A tyrosine in a loop near the amino terminus marked one end of the binding site on the target, a CYTH domain-containing protein from Actinomycetes. Beyond it lay a largely hydrophobic surface of strands and helix, covered by a 64-residue minibinder. All structures and binding outcomes described here were computational estimates, and none was measured.

Target sequence: MSEHGVVAMSLKYAVVERERRFLVNSIPEGVVESIQITDRYVEGSRLRLREMVWPDGRRVRKLGHKVRLTDGPAAVACTSMYLDDAEWALLRQLPARTLQKVRHRVSREDWQIAVDELEDGTLLAEIDDGDTPSSTLPAWLDIAMDVSADERWTGAALAR

Starting binder sequence: MLEVTLIEEEKGLIILIKLPDGKKIVLFRPEDPKDSNREEDLKYLRKKFQDDPDDEVIYILVDQ

The predicted pose of the binder on its target:
């Protein structure tokens, strides 16, 4: 008898995210924007509230939901929606653990990636492969460790 | 105990959040915002949750 680790999910309202994640030693050249991100991971749920603030003061607030497509954290069905001020004020009252970071979006050569700077200075790169798995890497990314399969390096695990 | 259920409907996605005190938050994202009608969608949601008192359910119809 074989067991399958893949649960068949409807994807009508979801986008597939396939992220590889790496601890890196430095922020690369090619940063095109830096975004202040505050995430609230709602206790006991798969919900995440995200506020993104740009240097010019523009603000985006989202509710997200992630369901794993396979074992481990790398491939998820992600559903999201934007929230206005009143919706945000209501939902942010839900009990949650918080993670704050600065997301540096890097556009260099044919790569567009994120390097997240955590409060303690840790740098965590994210490469989103979308619908197509990949193992290629930018030669200029100073990788210390591949943490793509490491549950301790997910946002939910890092939130306090 | 907070519980979250995603209910995929032909008209759109319902995210149902059941709060520990028994109240509910119902978020609705229409399948196609261009062809959606807020009043019709709210009427549909109220009928779906008609067994709940009006002050026990918060409806959030999100714009896309």
């Amino acid at each position: 008898m074989s067991e399958h680790g893949v649960v068949a999910m409807s994807l009508k309202y979801a986008v597939v995210e396939r992220e590889r994640r790496f601890l890196v030693n430095s922020i690369p050249e090619g940063v095109v924007e830096s975004i202040q991100i505050t995430d609230r991971y709602v206790e006991g749920s798969r919900l995440r509230l995200r506020e993104m603030v740009w240097p010019d003061g523009r603000r985006v607030r989202k509710l997200g939901h992630k369901v794993r497509l396979t074992d481990g954290p790398a491939a998820v069905a992600c559903t999201s929606m934007y929230l206005d001020d009143a919706e945000w004020a209501l939902l942010r009252q839900l009990p949650a653990r918080t993670l704050q970071k600065v997301r540096h979006r890097v556009s260099r050569e044919d790569w567009q990636i994120a390097v997240d700077e955590l409060e303690d200075g840790t740098l965590l790169a994210e490469i989103d492969d979308g619908d197509t798995p990949s193992s290629t890497l930018p030669a200029w990314l100073d990788i210390a460790m591949d943490v793509s399969a490491d549950e301790r390096w997910t946002g939910a695990a890092l939130a306090r | 105990m907070l519980e979250v259920t995603l209910i995929e409907e032909e008209k759109g996605l319902i995210i149902l959040i059941k709060l520990p005190d028994g109240k509910k938050i119902v978020l609705f994202r229409p399948e196609d915002p261009k062809d959606s009608n807020r009043e019709e969608d709210l009427k549909y949601l109220r009928k779906k949750f008609q067994d709940d008192p009006d002050d026990e359910v918060i409806y959030i119809l999100v714009d896309q």

The binder presented four strands. Its Glu8, Leu13, Arg29 and Glu31 gathered around the tyrosine, target Tyr13, while the backbones of Glu9 and Gly12 hydrogen-bonded to it. Aliphatic binder side chains covered target Leu47, Leu63, Met81, Leu90 and Leu91. Each mutant was made from, and compared with, the best design so far, called the incumbent.

Changing binder Glu8 to Asn, in the first strand, was predicted to destabilize the complex. The shorter amide still lay against target Ser10 and Tyr13, but its hydrogen bond now went to the serine's backbone. Binder Leu6 gained contact with target Thr79, while binder Arg29 lost its packing against Tyr13, perhaps an unfavorable exchange.

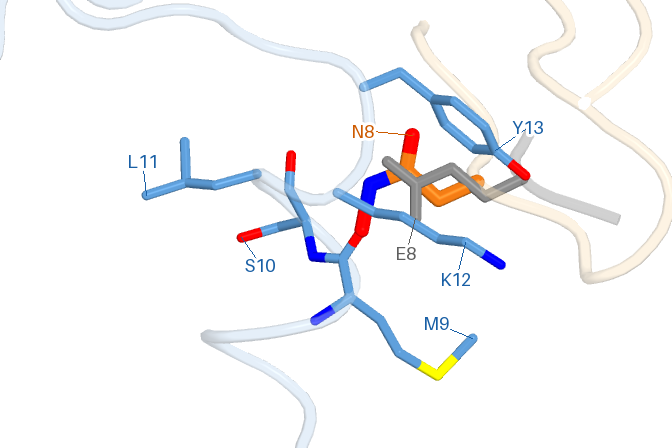
Binder Glu8 (old side chain, gray) to Asn (new, orange) is shown with target residues in blue, including Ser10 and Tyr13. The close-ups each come from a single predicted structure, whose polar contacts are dashed; the text counts only contacts that most of the models share.

The mutant with Gln64 to Asn, at the binder's carboxyl terminus, was expected to be a weaker binder. Glutamine had made no persistent contact, and asparagine only grazed target Tyr82, so the contacts did not explain the loss.

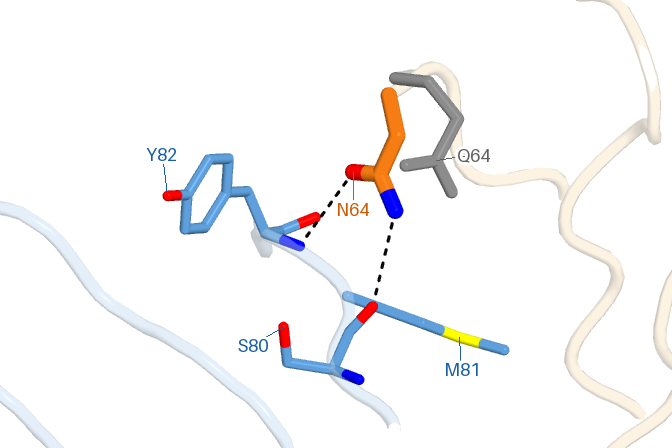
Binder Gln64 to Asn is shown beside target Ser80, Met81 and Tyr82.

Binder Leu6 to Asn, in the first strand, was predicted to be very harmful. Leucine had rested against target His65. Asparagine kept that contact and added a hydrogen bond, and binder Val4 also reached the histidine. The new bond may have been poor compensation for losing nonpolar surface and stripping water from an amide.

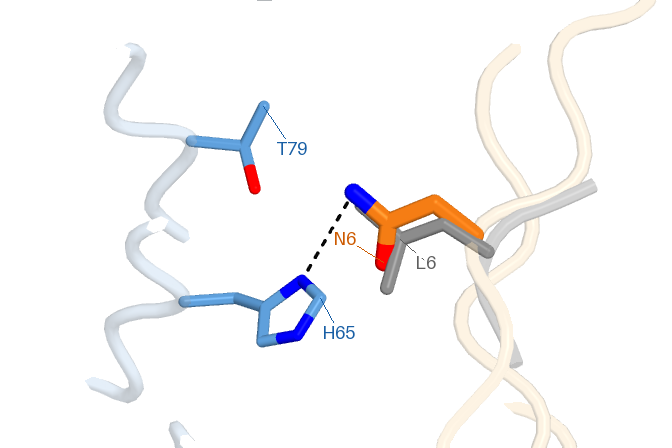
Binder Leu6 to Asn appears with target His65 and Thr79.

In the binder's third strand, Leu27 to Glu was expected to reduce affinity sharply. Leucine had nestled against target Leu63 and Met81, whereas the mutant could not be placed reliably on the target. A carboxylate would probably be costly to bury between side chains that offered it no compensating charge.

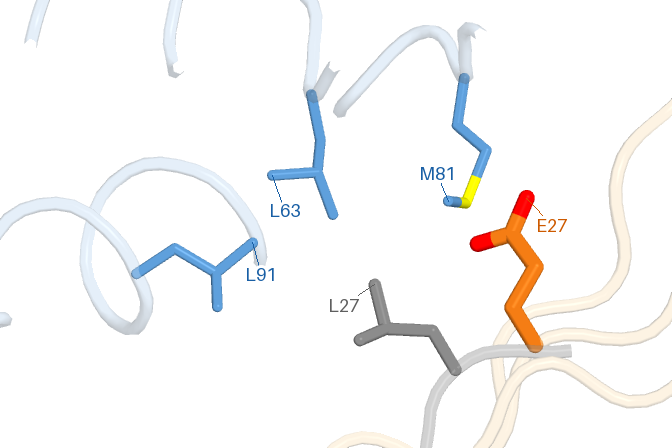
Binder Leu27 to Glu is drawn among target Leu63, Met81 and Leu91.

Binder Glu10 to Pro, in the loop after the first strand, was predicted to be harmless but brought no gain and was not kept. Both residues merely brushed target Lys12 and Tyr13, suggesting that little depended on this side chain.

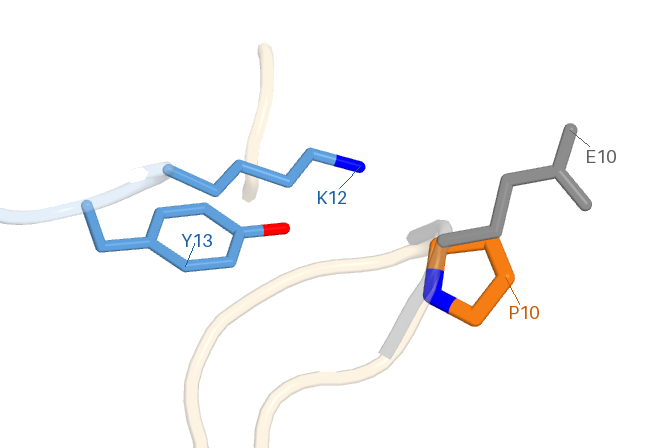
Binder Glu10 to Pro is shown near target Lys12 and Tyr13.

The first-strand mutation Val4 to Met was predicted to destabilize the complex severely. The binder's valine had sat against target Leu47, and with methionine no dependable bound arrangement emerged. Since both residues are hydrophobic, the likelier difficulty was a lack of room for the longer side chain.

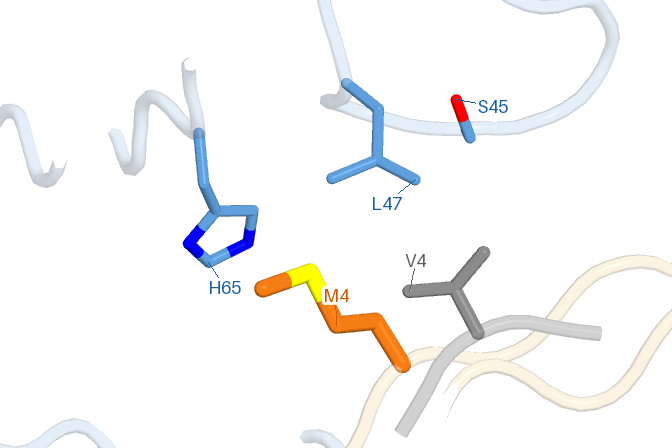
Binder Val4 to Met appears with target Ser45, Leu47 and His65.

With Arg29 to Leu in its third strand, the design was expected to be a much weaker binder. Arginine had hydrogen-bonded to the backbones of target Tyr13 and Ser80 while lying against Tyr13 and Met81. Leucine only skimmed Tyr13 and Thr79, and the bond from binder Gly12 to Tyr13 also disappeared. This spot apparently needed the reach and polar tip that leucine lacked.

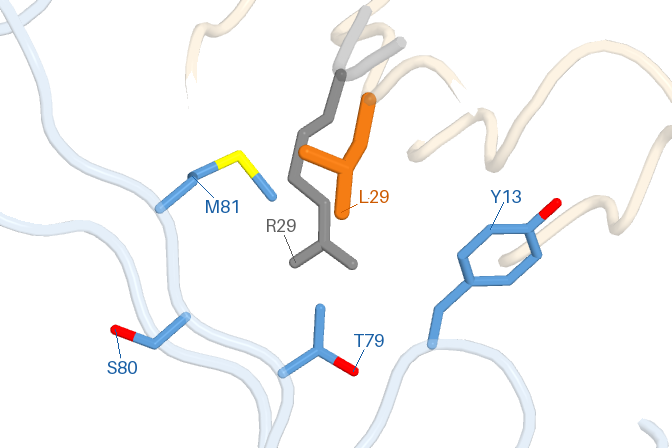
Binder Arg29 to Leu is shown with target Tyr13, Thr79, Ser80 and Met81.

Shortening the binder's loop residue Glu31 to Asp was predicted to be highly damaging. Glutamate had leaned on target Tyr13, but the mutant's position on the target was uncertain. Because the charge was preserved, the result suggested that side-chain length or local loop geometry mattered.

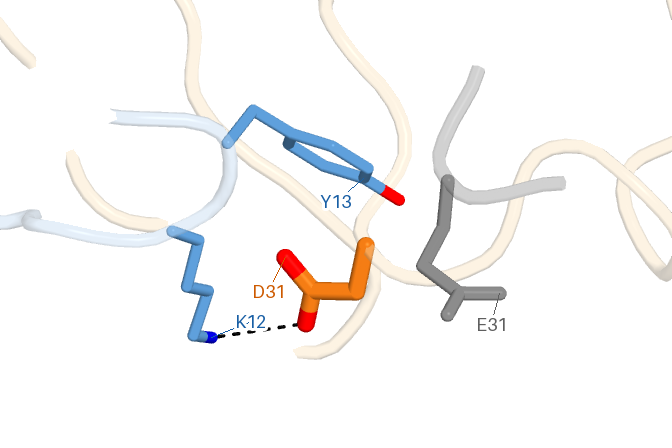
Binder Glu31 to Asp is drawn beside target Lys12 and Tyr13.

At the same binder position, Glu31 to Lys was expected to reduce affinity greatly. Lysine maintained the contact with target Tyr13, so touching the tyrosine was evidently insufficient. Repulsion from nearby target Lys12 was a possible cause, although the contacts did not establish it.

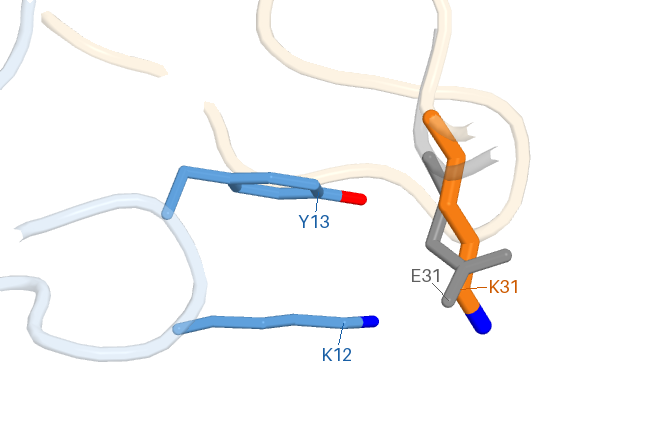
Binder Glu31 to Lys appears with target Lys12 and Tyr13.

Binder Ile58 to Thr, in the fourth strand, was predicted to stabilize the complex, and this mutant became the incumbent. Isoleucine had pressed against Leu90 in a target helix, which threonine scarcely reached. Meanwhile binder Leu13 gained contact with target Met81. The smaller, more polar residue may have let the sheet settle differently, trading a peripheral contact for a central one.

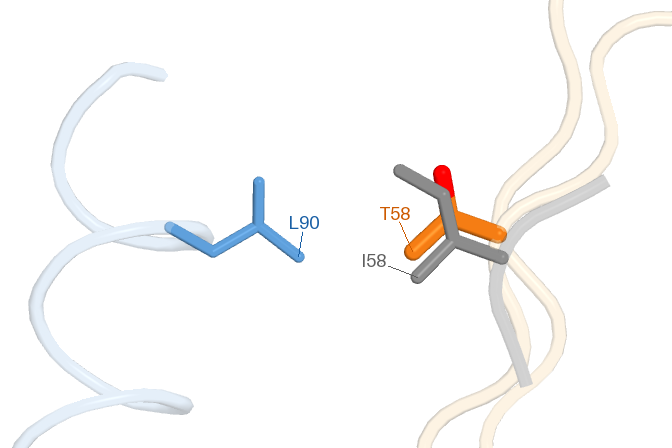
Binder Ile58 to Thr is shown with target Leu90.

On this Thr58 background, binder Glu31 to Leu was predicted to be harmful. Leucine lay against target Lys12 as well as Tyr13, and binder Thr58 closed on target Leu90. However, binder Glu10 lost a salt bridge that it made with Lys12 in the incumbent, and binder Leu13 parted from target Met81. Together, the substitutions at position 31 suggested a need for both glutamate's length and its charge.

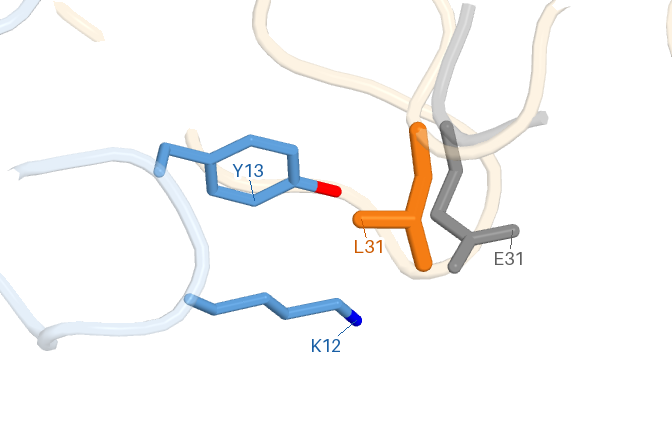
Binder Glu31 to Leu is shown next to target Lys12 and Tyr13.

Leu2 to Gln, at the start of the binder's first strand, was expected to leave affinity about the same and was not adopted. Leucine had only skirted target Val42 and its neighbors, whereas glutamine settled against Val42 and hydrogen-bonded to the backbone of target Glu43. Binder Met1, Val4 and Ile15 gained contacts with target Gly44, Ser45 and Leu47, respectively, but binder Leu13 lost target Met81. The gains and the loss may have cancelled.

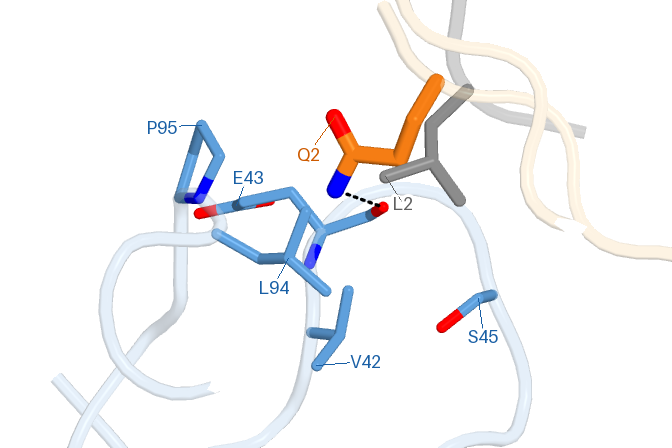
Binder Leu2 to Gln appears with target Val42, Glu43, Ser45 and Leu94.

Binder Val4 to Ala was expected to enhance affinity, and it joined Thr58 in the incumbent. Alanine preserved the contact with target Leu47, while binder Ile15 now reached target Leu47 and Leu63, and binder Gln64 formed a main-chain hydrogen bond with the backbone of target Tyr82. The salt bridge from binder Glu10 to target Lys12 was lost. Taken with the methionine result, this implied that a small residue here allowed the sheet to sit closer.

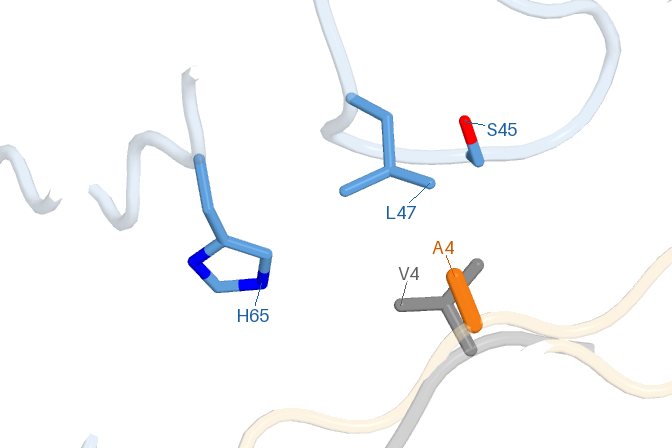
Binder Val4 to Ala is drawn with target Ser45, Leu47 and His65.

The binder mutation Gln64 to Met was predicted to be neutral, and the incumbent stood. Methionine lay against target Tyr82 as glutamine had and retained the bond between the backbones. That bond requires no side-chain amide, which may explain why a residue of similar length served equally well.

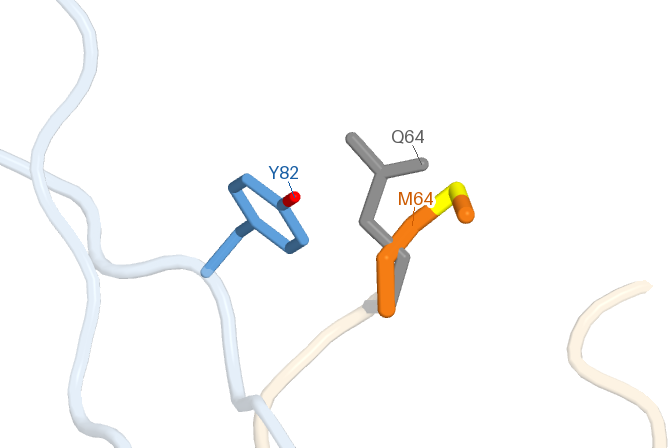
Binder Gln64 to Met is shown beside target Tyr82.

Changing binder Glu10 to Asp was predicted neither to stabilize nor to destabilize the complex appreciably, so glutamate stayed. Aspartate turned a glancing contact with target Lys12 into a salt bridge. Such pairs often contribute little when exposed to water, a reading consistent with the earlier tolerance of proline.

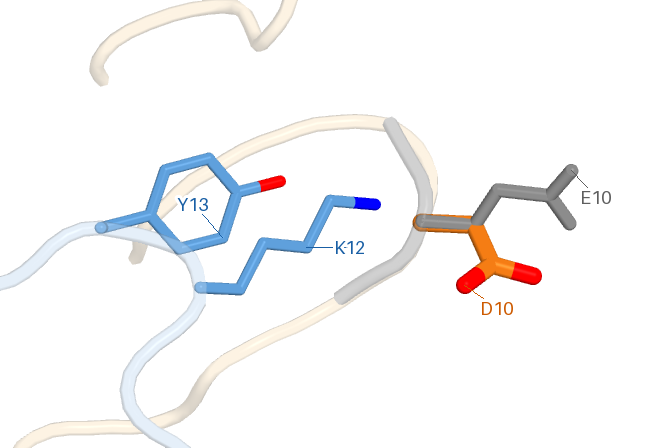
Binder Glu10 to Asp appears near target Lys12 and Tyr13.

The mutant carrying Gly12 to Tyr in its second strand was expected to be a weaker binder and was set aside. The backbone hydrogen bond to target Tyr13 survived, but the added ring found no packing partner on the target. Target Lys12 gained a backbone hydrogen bond from binder Glu10 and a salt bridge with binder Glu31, so lost contacts could not account for the result. Glycine may have suited a backbone conformation that tyrosine adopts less readily.

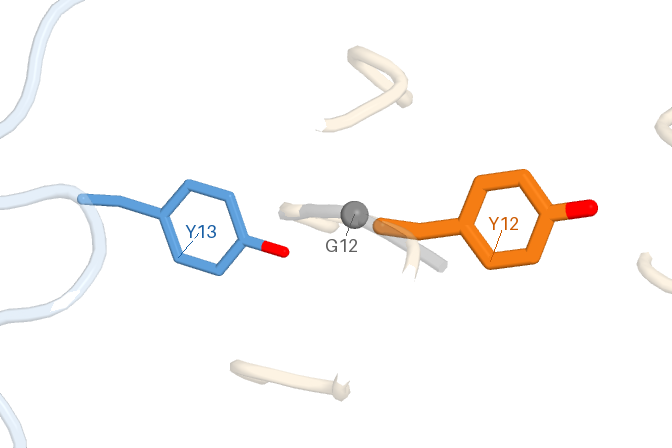
Binder Gly12 to Tyr is shown with target Tyr13.

The best design overall therefore combined Ile58 to Thr with Val4 to Ala. It was expected to be a much stronger binder than the starting design, and its interface was predicted with confidence.

Final binder sequence: MLEATLIEEEKGLIILIKLPDGKKIVLFRPEDPKDSNREEDLKYLRKKFQDDPDDEVTYILVDQ

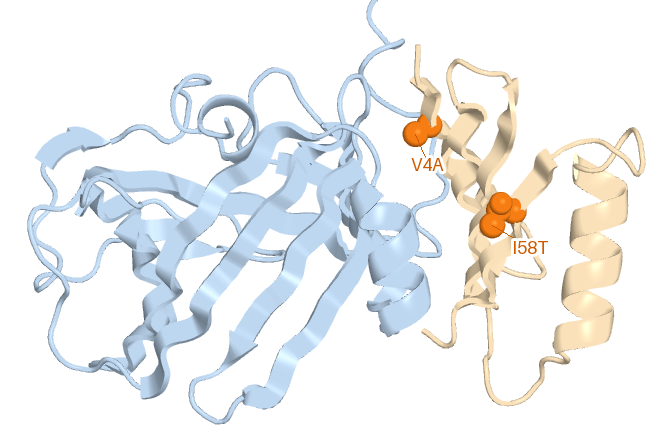
The whole final complex shows the target in pale blue and the binder in pale orange, with binder Ala4 and Thr58 as orange spheres.

The predictions favored a binder with an aliphatic center: Leu13, Ile15, Leu27 and Val62 around target Met81, with Ile15 and Leu27 also covering target Leu63. Flanking it, binder Leu6 met target His65, Ile17 met target Leu47, and Ile25 and Ile60 met the helix bearing target Leu91. Of these binder positions only 6 and 27 were varied, and both strongly favored leucine over the polar replacement. Smaller residues were preferred at binder positions 4 and 58, with alanine facing target Leu47 and threonine near target Leu90.

Around target Tyr13, the predictions favored keeping binder Glu8 for its bond to target Ser10, Gly12 at the start of the second strand, Arg29 reaching the backbone of target Ser80, and Glu31 against the tyrosine. Binder position 64 paired with the backbone of target Tyr82 as either glutamine or methionine, and positions 2 and 10 tolerated the changes tried. What the predictions disfavored was polarity at binder positions 6 and 27, added bulk at 4 and 12, and shortening, neutralizing or reversing the charged side chains at 8, 29 and 31.